The starting design was a 66-residue, three-helix minibinder modelled against a GAF domain-containing protein from unclassified Frankia.

Target sequence: MRKLGRIETDIEEAMSGGGPRWPRPAEVREAGRRRHAAPVPDVLLSLDEEYGAVLALLDRSAAIERMVVGAPESAGVDMAWVGEPAGVDQIVLGRGVNMATEVLNGIVVPVGAGLGGKVLTARRPLWVSDYYGSSEITHDFAPQAAAEGIKAMIAVPIMHDGRVLGVLYGANRSWTQFGDRSVQALERMAARMATAQIVAERTQHAADVAAHEERRRLALELHDSVGAMLFTLGAGIRSLG

Starting binder: MSEKERRADAVYRFMAREVFPNAESFDFAEEVFGFILEGMPEEGRKRAIEIYREVEAEVKAERAAA

Modelled complex:
Amino acid sequence: MRKLGRIETDIEEAMSGGGPRWPRPAEVREAGRRRHAAPVPDVLLSLDEEYGAVLALLDRSAAIERMVVGAPESAGVDMAWVGEPAGVDQIVLGRGVNMATEVLNGIVVPVGAGLGGKVLTARRPLWVSDYYGSSEITHDFAPQAAAEGIKAMIAVPIMHDGRVLGVLYGANRSWTQFGDRSVQALERMAARMATAQIVAERTQHAADVAAHEERRRLALELHDSVGAMLFTLGAGIRSLG
Amino acid sequence: MSEKERRADAVYRFMAREVFPNAESFDFAEEVFGFILEGMPEEGRKRAIEIYREVEAEVKAERAAA
């Protein structure tokens, strides 16, 4: 877990010309190019692009991916990953920590399928000490689990105010009876992920509302200006006529 | 300060204020905001941190007065 004080220190070192900058210059240039590519247009376009560019900085998937890095040490698991919502009643698995392959990345997990699919409806931690021998889950993803060497798996819901925002998974390459320590550690991580997602979501919504209100205000000002201009032209035409 | 900078400030300020009602402690809030900032490009991070510290002080003062 990273704190603002640590980020402040990294920035100070970069500005002093000391040790390595954080984040890497290539990452900054690439992100900055995307944000900075927005043209310097009239007020309407600038307002849309300004809000869009700032809100694109709130990449909650990247923040979640960094939060899972701590899961092995905190929860006593070999690997960890997150499934994020993808439409109604399903999640899509993302890249995880300590994975040997990419076979889980991008898998669609509907409600009821496998361990994570059961967590979506149960809304509480679930685990299996022997993934392939368990009769408590479906095995829709057994080939992918086997390719990663998974033997035991635990999943917890990422939840805020009763709303499921995703599923946090942990897995071991050995048979494991998951205990309170592992369950509680993953639940604490899920809480941090949920809070970050809610903040990003509410910030995005607030910025969208603000941008919409600003566009509406400017459109009303343009309408009034055009209306005044047309009235003036009409009066001039009549006086000529 | 440009209108673009004012709007960015407003977004950073809103983001910072949303952290505290959704966090169990000021330490947790700091960790969450830090993770959010790590997903952002380096430009703007310094200003976002300044605003976070302003908001944190305001929230502490508000809670002390309540």
């Amino acid at each position: 877990m990273r704190k603002l004080g640590r980020i402040e220190t990294d920035i100070e070192e970069a500005m002093s010309g000391g040790g390595p900058r954080w984040p890497r210059p290539a990452e900054v240039r690439e992100a900055g190019r995307r944000r900075h590519a927005a043209p310097v247009p009239d007020v309407l376009l600038s307002l849309d692009e300004e809000y869009g560019a700032v809100l694109a900085l709130l990449d909650r998937s990247a923040a979640i991916e960094r939060m899972v890095v701590g899961a092995p040490e905190s929860a006593g698991v070999d690997m960890a990953w997150v499934g994020e919502p993808a439409g109604v009643d399903q999640i899509v698995l993302g890249r995880g920590v300590n994975m040997a392959t990419e076979v889980l990345n991008g898998i669609v997990v509907p409600v009821g399928a496998g361990l994570g699919g059961k967590v979506l409806t149960a809304r509480r931690p679930l685990w299996v000490s022997d993934y392939y021998g368990s009769s408590e889950i479906t095995h829709d993803f057994a080939p992918q689990a086997a390719a990663e060497g998974i033997k035991a798996m635990i999943a917890v819901p990422i939840m805020h105010d009763g709303r499921v925002l995703g599923v946090l998974y942990g897995a071991n390459r050995s048979w494991t009876q998951f205990g309170d320590r592992s369950v509680q550690a993953l639940e604490r991580m899920a809480a941090r992920m949920a809070t970050a997602q809610i903040v990003a979501e509410r910030t995005q919504h607030a910025a969208d509302v603000a941008a919409h209100e600003e566009r509406r205000r400017l459109a009303l000002e343009l309408h009034d200006s055009v209306g005044a201009m047309l009235f003036t032209l009409g009066a001039g035409i009549r006086s000529l006529g | 300060m440009s209108e673009k900078e004012r709007r960015a400030d407003a977004v950073y300020r809103f983001m910072a204020r949303e952290v505290f009602p959704n966090a169990e402690s000021f330490d947790f809030a700091e960790e969450v905001f830090g993770f959010i900032l790590e997903g952002m490009p380096e430009e703007g991070r310094k200003r976002a941190i300044e605003i976070y510290r302003e908001v944190e002080a305001e929230v502490k003062a508000e809670r002390a007065a309540a």

The binder's first helix lay across target helices bearing Tyr51, Val54 and Val199. Its second ran past target Arg192, Ala196 and Met67, and its third touched the target's N-terminal segment. All structures and binding outcomes described here were computed, not measured.

## Variant 1: position 36

Per the model, phenylalanine in place of Ile36 probably enhanced recognition of the target greatly. On helix 2, the ring kept isoleucine's contacts with target Ala196 and Val199 and added Ala200 as the binder shifted, suggesting that it filled this nonpolar patch better. This variant became the running best.

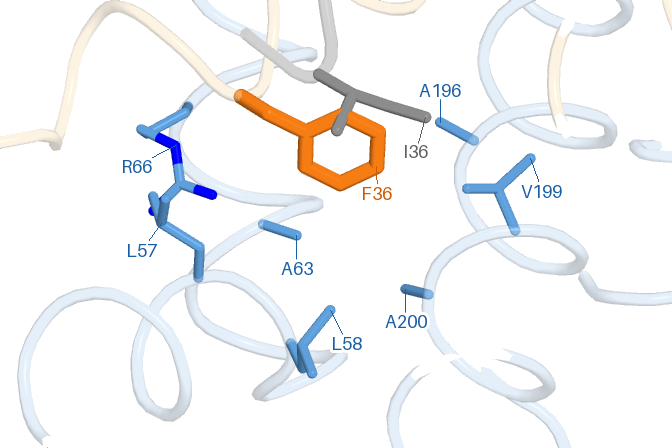
Phenylalanine in place of Ile36, with the old side chain gray, the new one orange and target residues, including Ala196, Val199 and Ala200, blue. Throughout, dashed lines are the polar contacts of just the one model drawn; the description keeps to bonds found in a majority of the models.

## Variant 2: positions 7 and 19

The model suggested that phenylalanine in place of Arg7, with isoleucine in place of Val19, left affinity higher than before. On helix 1, Arg7 had touched only target Tyr51, whereas Phe7 also reached the nonpolar Val54, Ala207 and Ala211. Binder position 19 stayed against target Val199. Neither swap was tested alone, and both were carried forward.

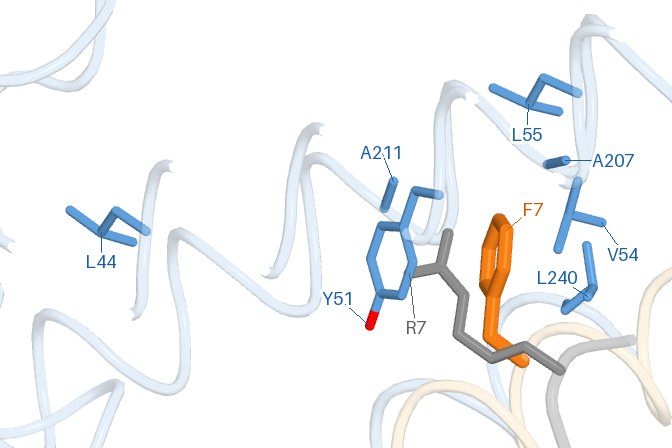
Phenylalanine in place of Arg7, with target Tyr51, Val54, Ala207 and Ala211.

## Variant 3: position 31

With glutamine in place of Glu31, the predicted interaction was undermined. A salt bridge from helix 2 to target Arg192 became a neutral hydrogen bond, implying that the charge mattered. The swap was dropped.

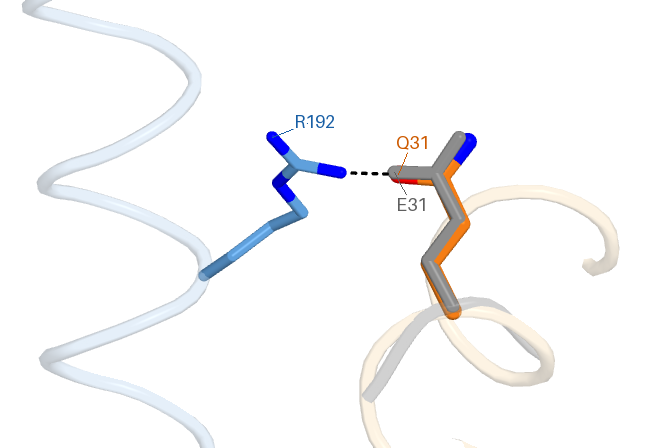
Glutamine in place of Glu31, with target Arg192.

## Variant 4: positions 6 and 10

With alanine in place of Arg6 and leucine in place of Ala10, modelled engagement likely faded sharply. The binder adopted a different pose, yet neither helix 1 position held a lasting target contact before or after, so the contacts did not explain the loss. The running best stood.

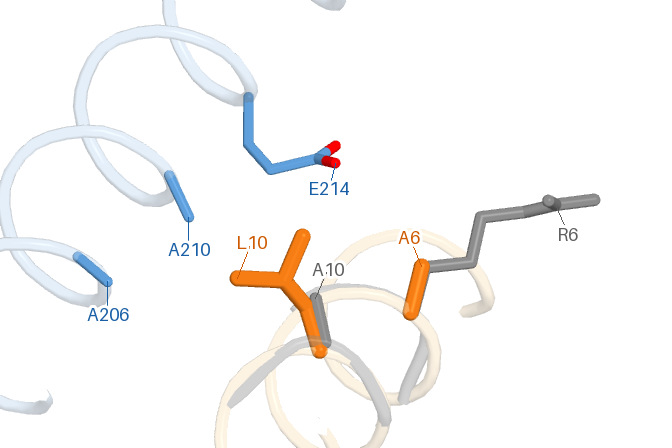
Alanine in place of Arg6 and leucine in place of Ala10, with target Ala206, Ala210 and Glu214.

## Variant 5: positions 4 and 28

Per the model, asparagine in place of Lys4 and tyrosine in place of Phe28 probably left recognition intact. Binder position 4 still touched target Glu50. On helix 2, Tyr28 kept the ring's contacts and added hydrogen bonds to target Thr195 and the Ala191 backbone, perhaps only repaying the cost of taking its hydroxyl out of water. Neither swap was kept.

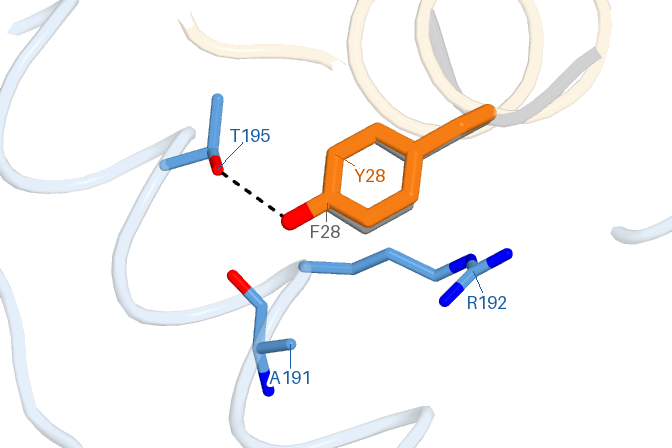
Tyrosine in place of Phe28, with target Ala191, Arg192 and Thr195.

## Variant 6: positions 28 and 31

The model suggested that tyrosine in place of both Phe28 and Glu31 left affinity far lower. Tyr31 lay against target Arg192 but could not form the salt bridge. Since Tyr28 had been tolerated in variant 5, the swap at position 31 seemed the likelier cause. Both were discarded.

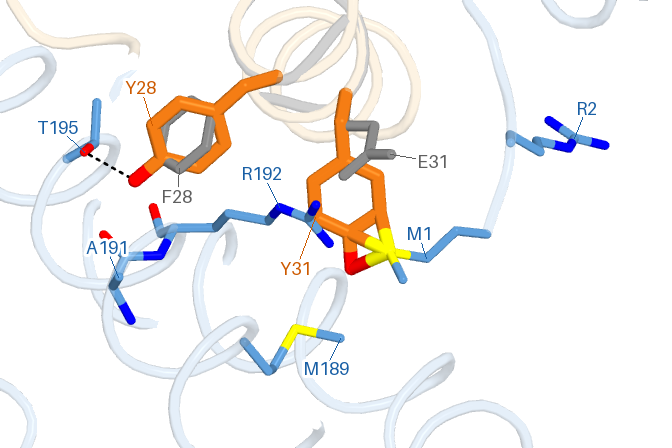
Tyrosine in place of Phe28 and Glu31, with target Ala191, Arg192 and Thr195.

## Variant 7: positions 7 and 28

With arginine in place of Phe7 and glutamate in place of Phe28, the computed interaction was undermined. Arg7 touched target Leu47 and Tyr51 but gave up Val54, Ala207 and Ala211. Glu28 hydrogen-bonded to target Thr195 but lost Ala191. Reduced nonpolar packing at either site could have been responsible, and the running best stood.

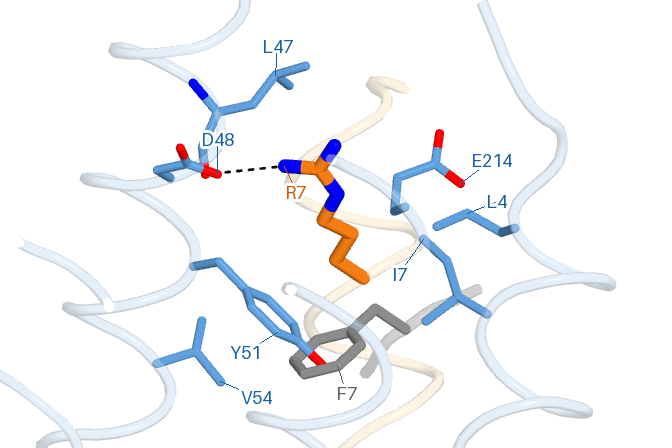
Arginine in place of Phe7, with target Leu47, Tyr51 and Val54.

## Variant 8: position 31

With aspartate in place of Glu31, predicted engagement likely faded steeply, and the binder could not be placed reliably. Aspartate keeps the charge but is one carbon shorter, suggesting that the bridge to target Arg192 also required reach. Glu31 was retained.

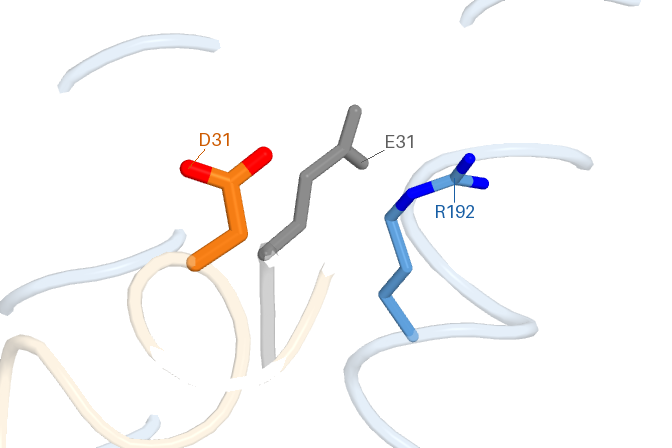
Aspartate in place of Glu31, overlaid on the earlier pose with target Arg192.

## Variant 9: positions 35 and 36

Per the model, glycine in place of Phe35 and arginine in place of Phe36 probably impaired recognition severely. No dependable complex emerged. Phe35 had covered target Arg66 and Met67, and Phe36 target Leu58, Ala196, Val199 and Ala200. Lost packing, a buried charge or a helix loosened by glycine could each have contributed. Both swaps were dropped.

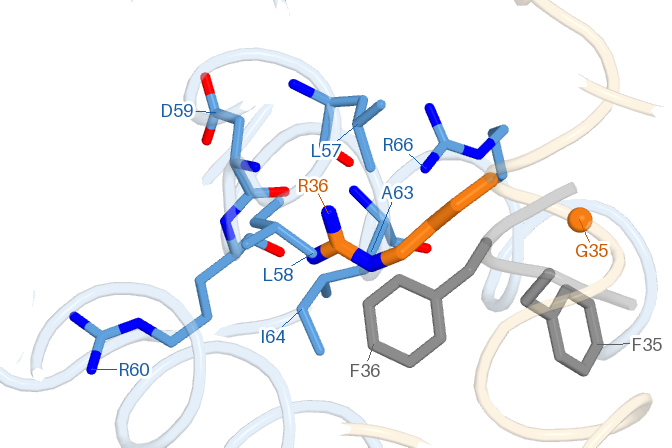
Glycine in place of Phe35 and arginine in place of Phe36, overlaid on the earlier pose with target Leu57, Leu58 and Arg66.

## Variant 10: positions 32 and 39

The model suggested that leucine in place of Val32 and tryptophan in place of Gly39 left affinity lower. Trp39 reached target Pro23 and Leu57, but Leu32 kept only target Ala196, losing Arg192 and Thr195. The added bulk may have displaced helix 2, and neither swap was kept.

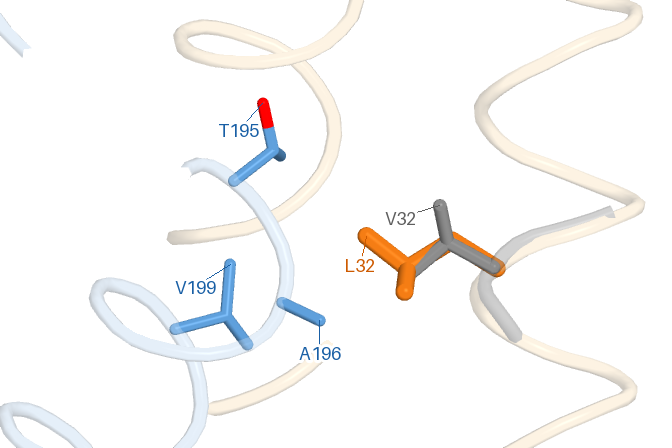
Leucine in place of Val32, with target Thr195, Ala196 and Val199.

## Variant 11: positions 1 and 36

With leucine in place of Met1 and tryptophan in place of Phe36, the predicted interaction was badly undermined, leaving the binder's placement uncertain. Binder Met1 had made no stable contact, so the likelier explanation was that tryptophan overfilled the space by target Leu58 and Ala196. The running best stood.

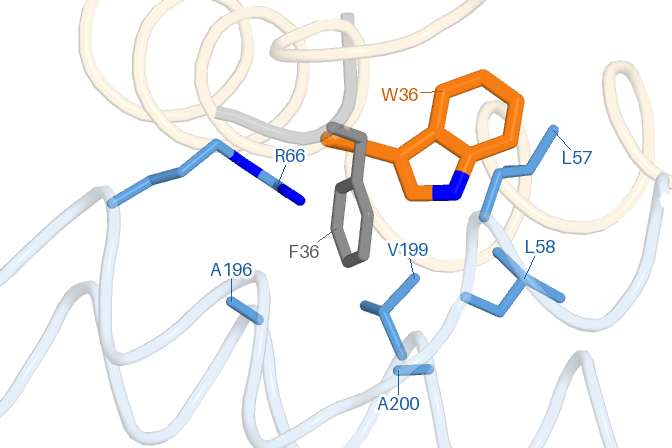
Tryptophan in place of Phe36, overlaid on the earlier pose with target Leu58, Ala196 and Val199.

## Variant 12: positions 1 and 15

With tyrosine in place of Met1 and serine in place of Met15, modelled engagement likely faded greatly, and no trustworthy pose was found. Met15 on helix 1 had rested against target Val199, a nonpolar contact that small, polar serine probably could not supply. The pair was discarded.

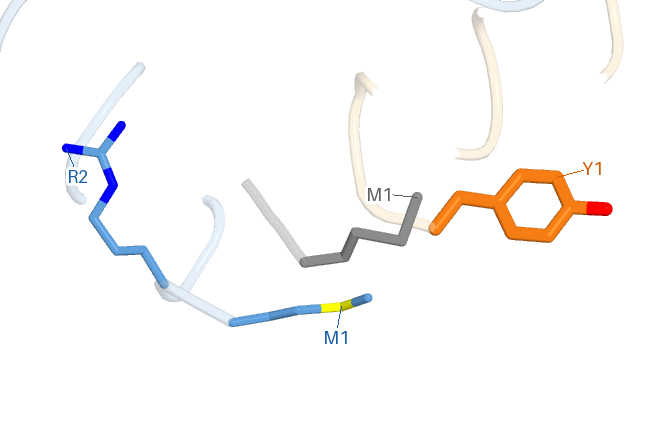
Tyrosine in place of binder Met1, overlaid on the earlier pose with target Met1 and Arg2.

## Variant 13: position 18

Per the model, glutamine in place of Glu18 probably left recognition intact. This helix 1 residue still touched target Val199, and its salt bridge to target Arg202 became a hydrogen bond. Charge apparently mattered less here than at position 31. The running best kept Glu18.

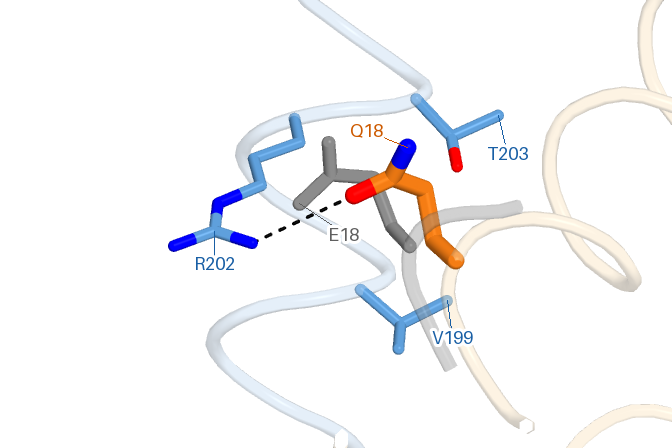
Glutamine in place of Glu18, with target Val199, Arg202 and Thr203.

## Variant 14: positions 3 and 15

The model suggested that arginine in place of Glu3 and tyrosine in place of Met15 left affinity higher. On helix 1, Glu3 had sat near the like charge of target Glu214, whereas Arg3 formed a salt bridge with target Glu50 and lay along Leu47 and Tyr51. Tyr15 kept target Val199 and added Leu58, Ala200 and Thr203, while binder Phe36 moved toward target Leu57. Charge pairing and fuller packing may both have helped, and this variant became the running best.

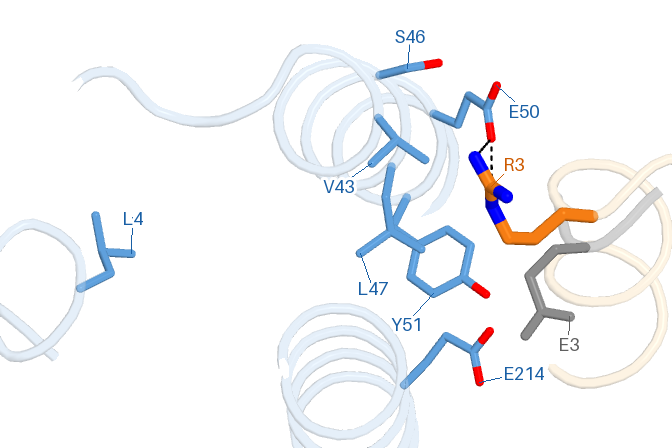
Arginine in place of Glu3, with target Leu47, Glu50, Tyr51 and Glu214.

## Variant 15: positions 3 and 32

With methionine in place of Arg3 and tyrosine in place of Val32, the computed interaction was heavily undermined. The bridge to target Glu50 vanished, Tyr32 traded target Arg192 for Met67, and binder Asn22 lost its hydrogen bond to target His160. Lost charge or crowding could have been responsible. Neither swap was kept.

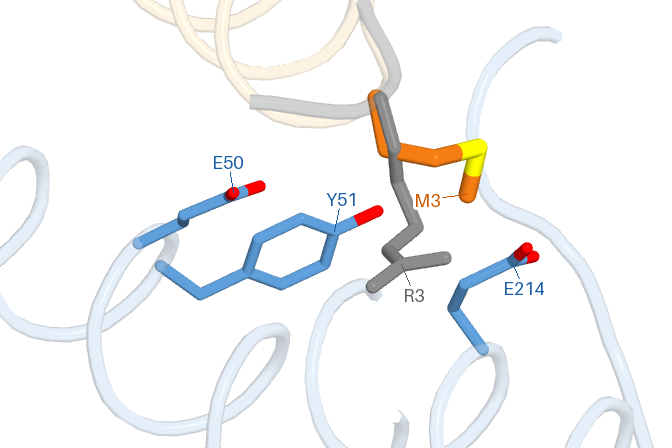
Methionine in place of Arg3, with target Glu50, Tyr51 and Glu214.

## Variant 16: positions 14 and 18

With methionine in place of Phe14 and threonine in place of Glu18, predicted engagement likely faded sharply. Met14 lost the ring's contacts with target Arg202 and Thr203, and Thr18 exchanged the Arg202 salt bridge for a hydrogen bond to Thr203. Binder Arg3 also lost its bridge, suggesting a disturbance along helix 1. The running best stood.

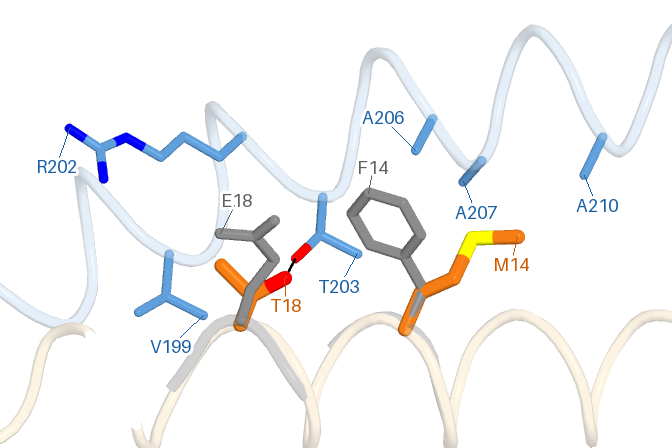
Methionine in place of Phe14 and threonine in place of Glu18, with target Arg202, Thr203 and Ala206.

## Variant 17: positions 35 and 36

Per the model, glutamine in place of Phe35 and tyrosine in place of Phe36 probably impaired recognition greatly. Gln35 hydrogen-bonded to target Arg66, but Tyr36 left target Leu57 and Leu58 and only grazed its neighbours. Added polarity seemed ill suited to this patch, and both swaps were dropped.

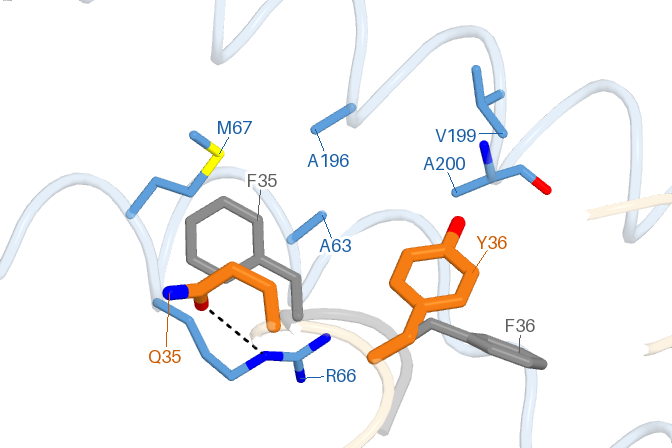
Glutamine in place of Phe35 and tyrosine in place of Phe36, with target Arg66, Met67 and Ala196.

## Variant 18: positions 32 and 36

The model suggested that lysine in place of Val32 and isoleucine in place of Phe36 left affinity far lower, with no reliable pose. Isoleucine undid the swap of variant 1, and lysine probably put a positive charge near target Arg192 and Ala196, where valine had sat. Neither was kept.

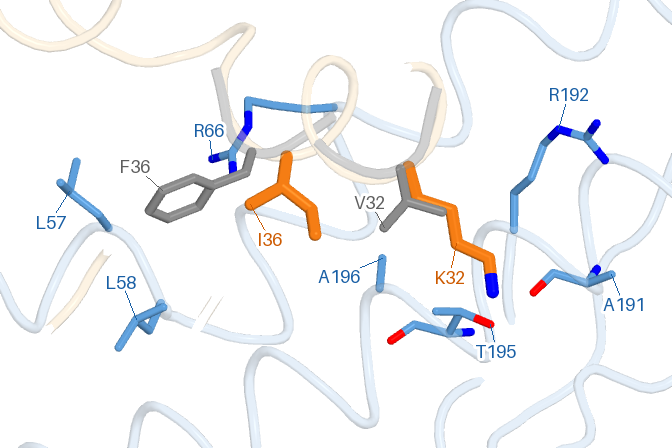
Lysine in place of Val32 and isoleucine in place of Phe36, overlaid on the earlier pose with target Leu58, Arg192 and Ala196.

## What the predictions favored

Variant 14 was the best overall and was predicted to bind far better than the start. It carried five new residues: Arg3, Phe7, Tyr15, Ile19 and Phe36.

Final binder: MSRKERFADAVYRFYAREIFPNAESFDFAEEVFGFFLEGMPEEGRKRAIEIYREVEAEVKAERAAA

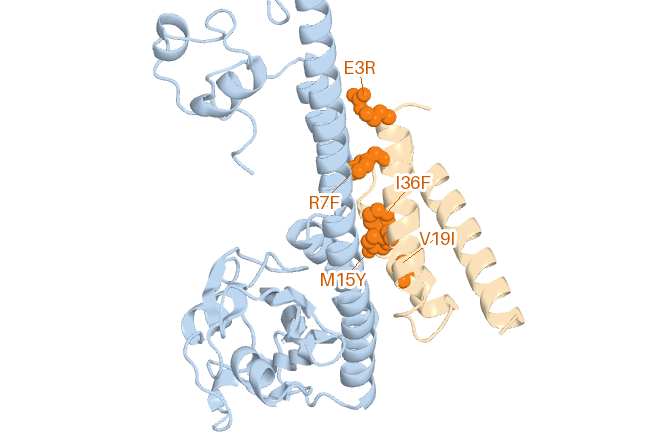
The final complex, with the target pale blue, the binder pale orange and side chains that differ from the start as orange spheres.

The predictions favored an aromatic face spread over the binder's first two helices. On helix 1, Phe7 covered the target around Tyr51 and Val54, while Phe14 and Tyr15 met the target helix from Val199 to Ala206. On helix 2, they favored phenylalanine or tyrosine at 28, compact valine at 32, and phenylalanine at 35 and 36, facing target Met67, Leu57 and Leu58. Only Phe36 had its benefit isolated by a single swap.

Among polar positions, the predictions favored glutamate at 31 against target Arg192 and, less certainly, arginine at 3 against target Glu50, while position 18 accepted glutamate or glutamine. They disfavored a neutral or shorter residue at 31. Judging from paired swaps, they also disfavored extra bulk at 32, a small polar residue at 15, and larger, more polar or charged replacements for Phe36.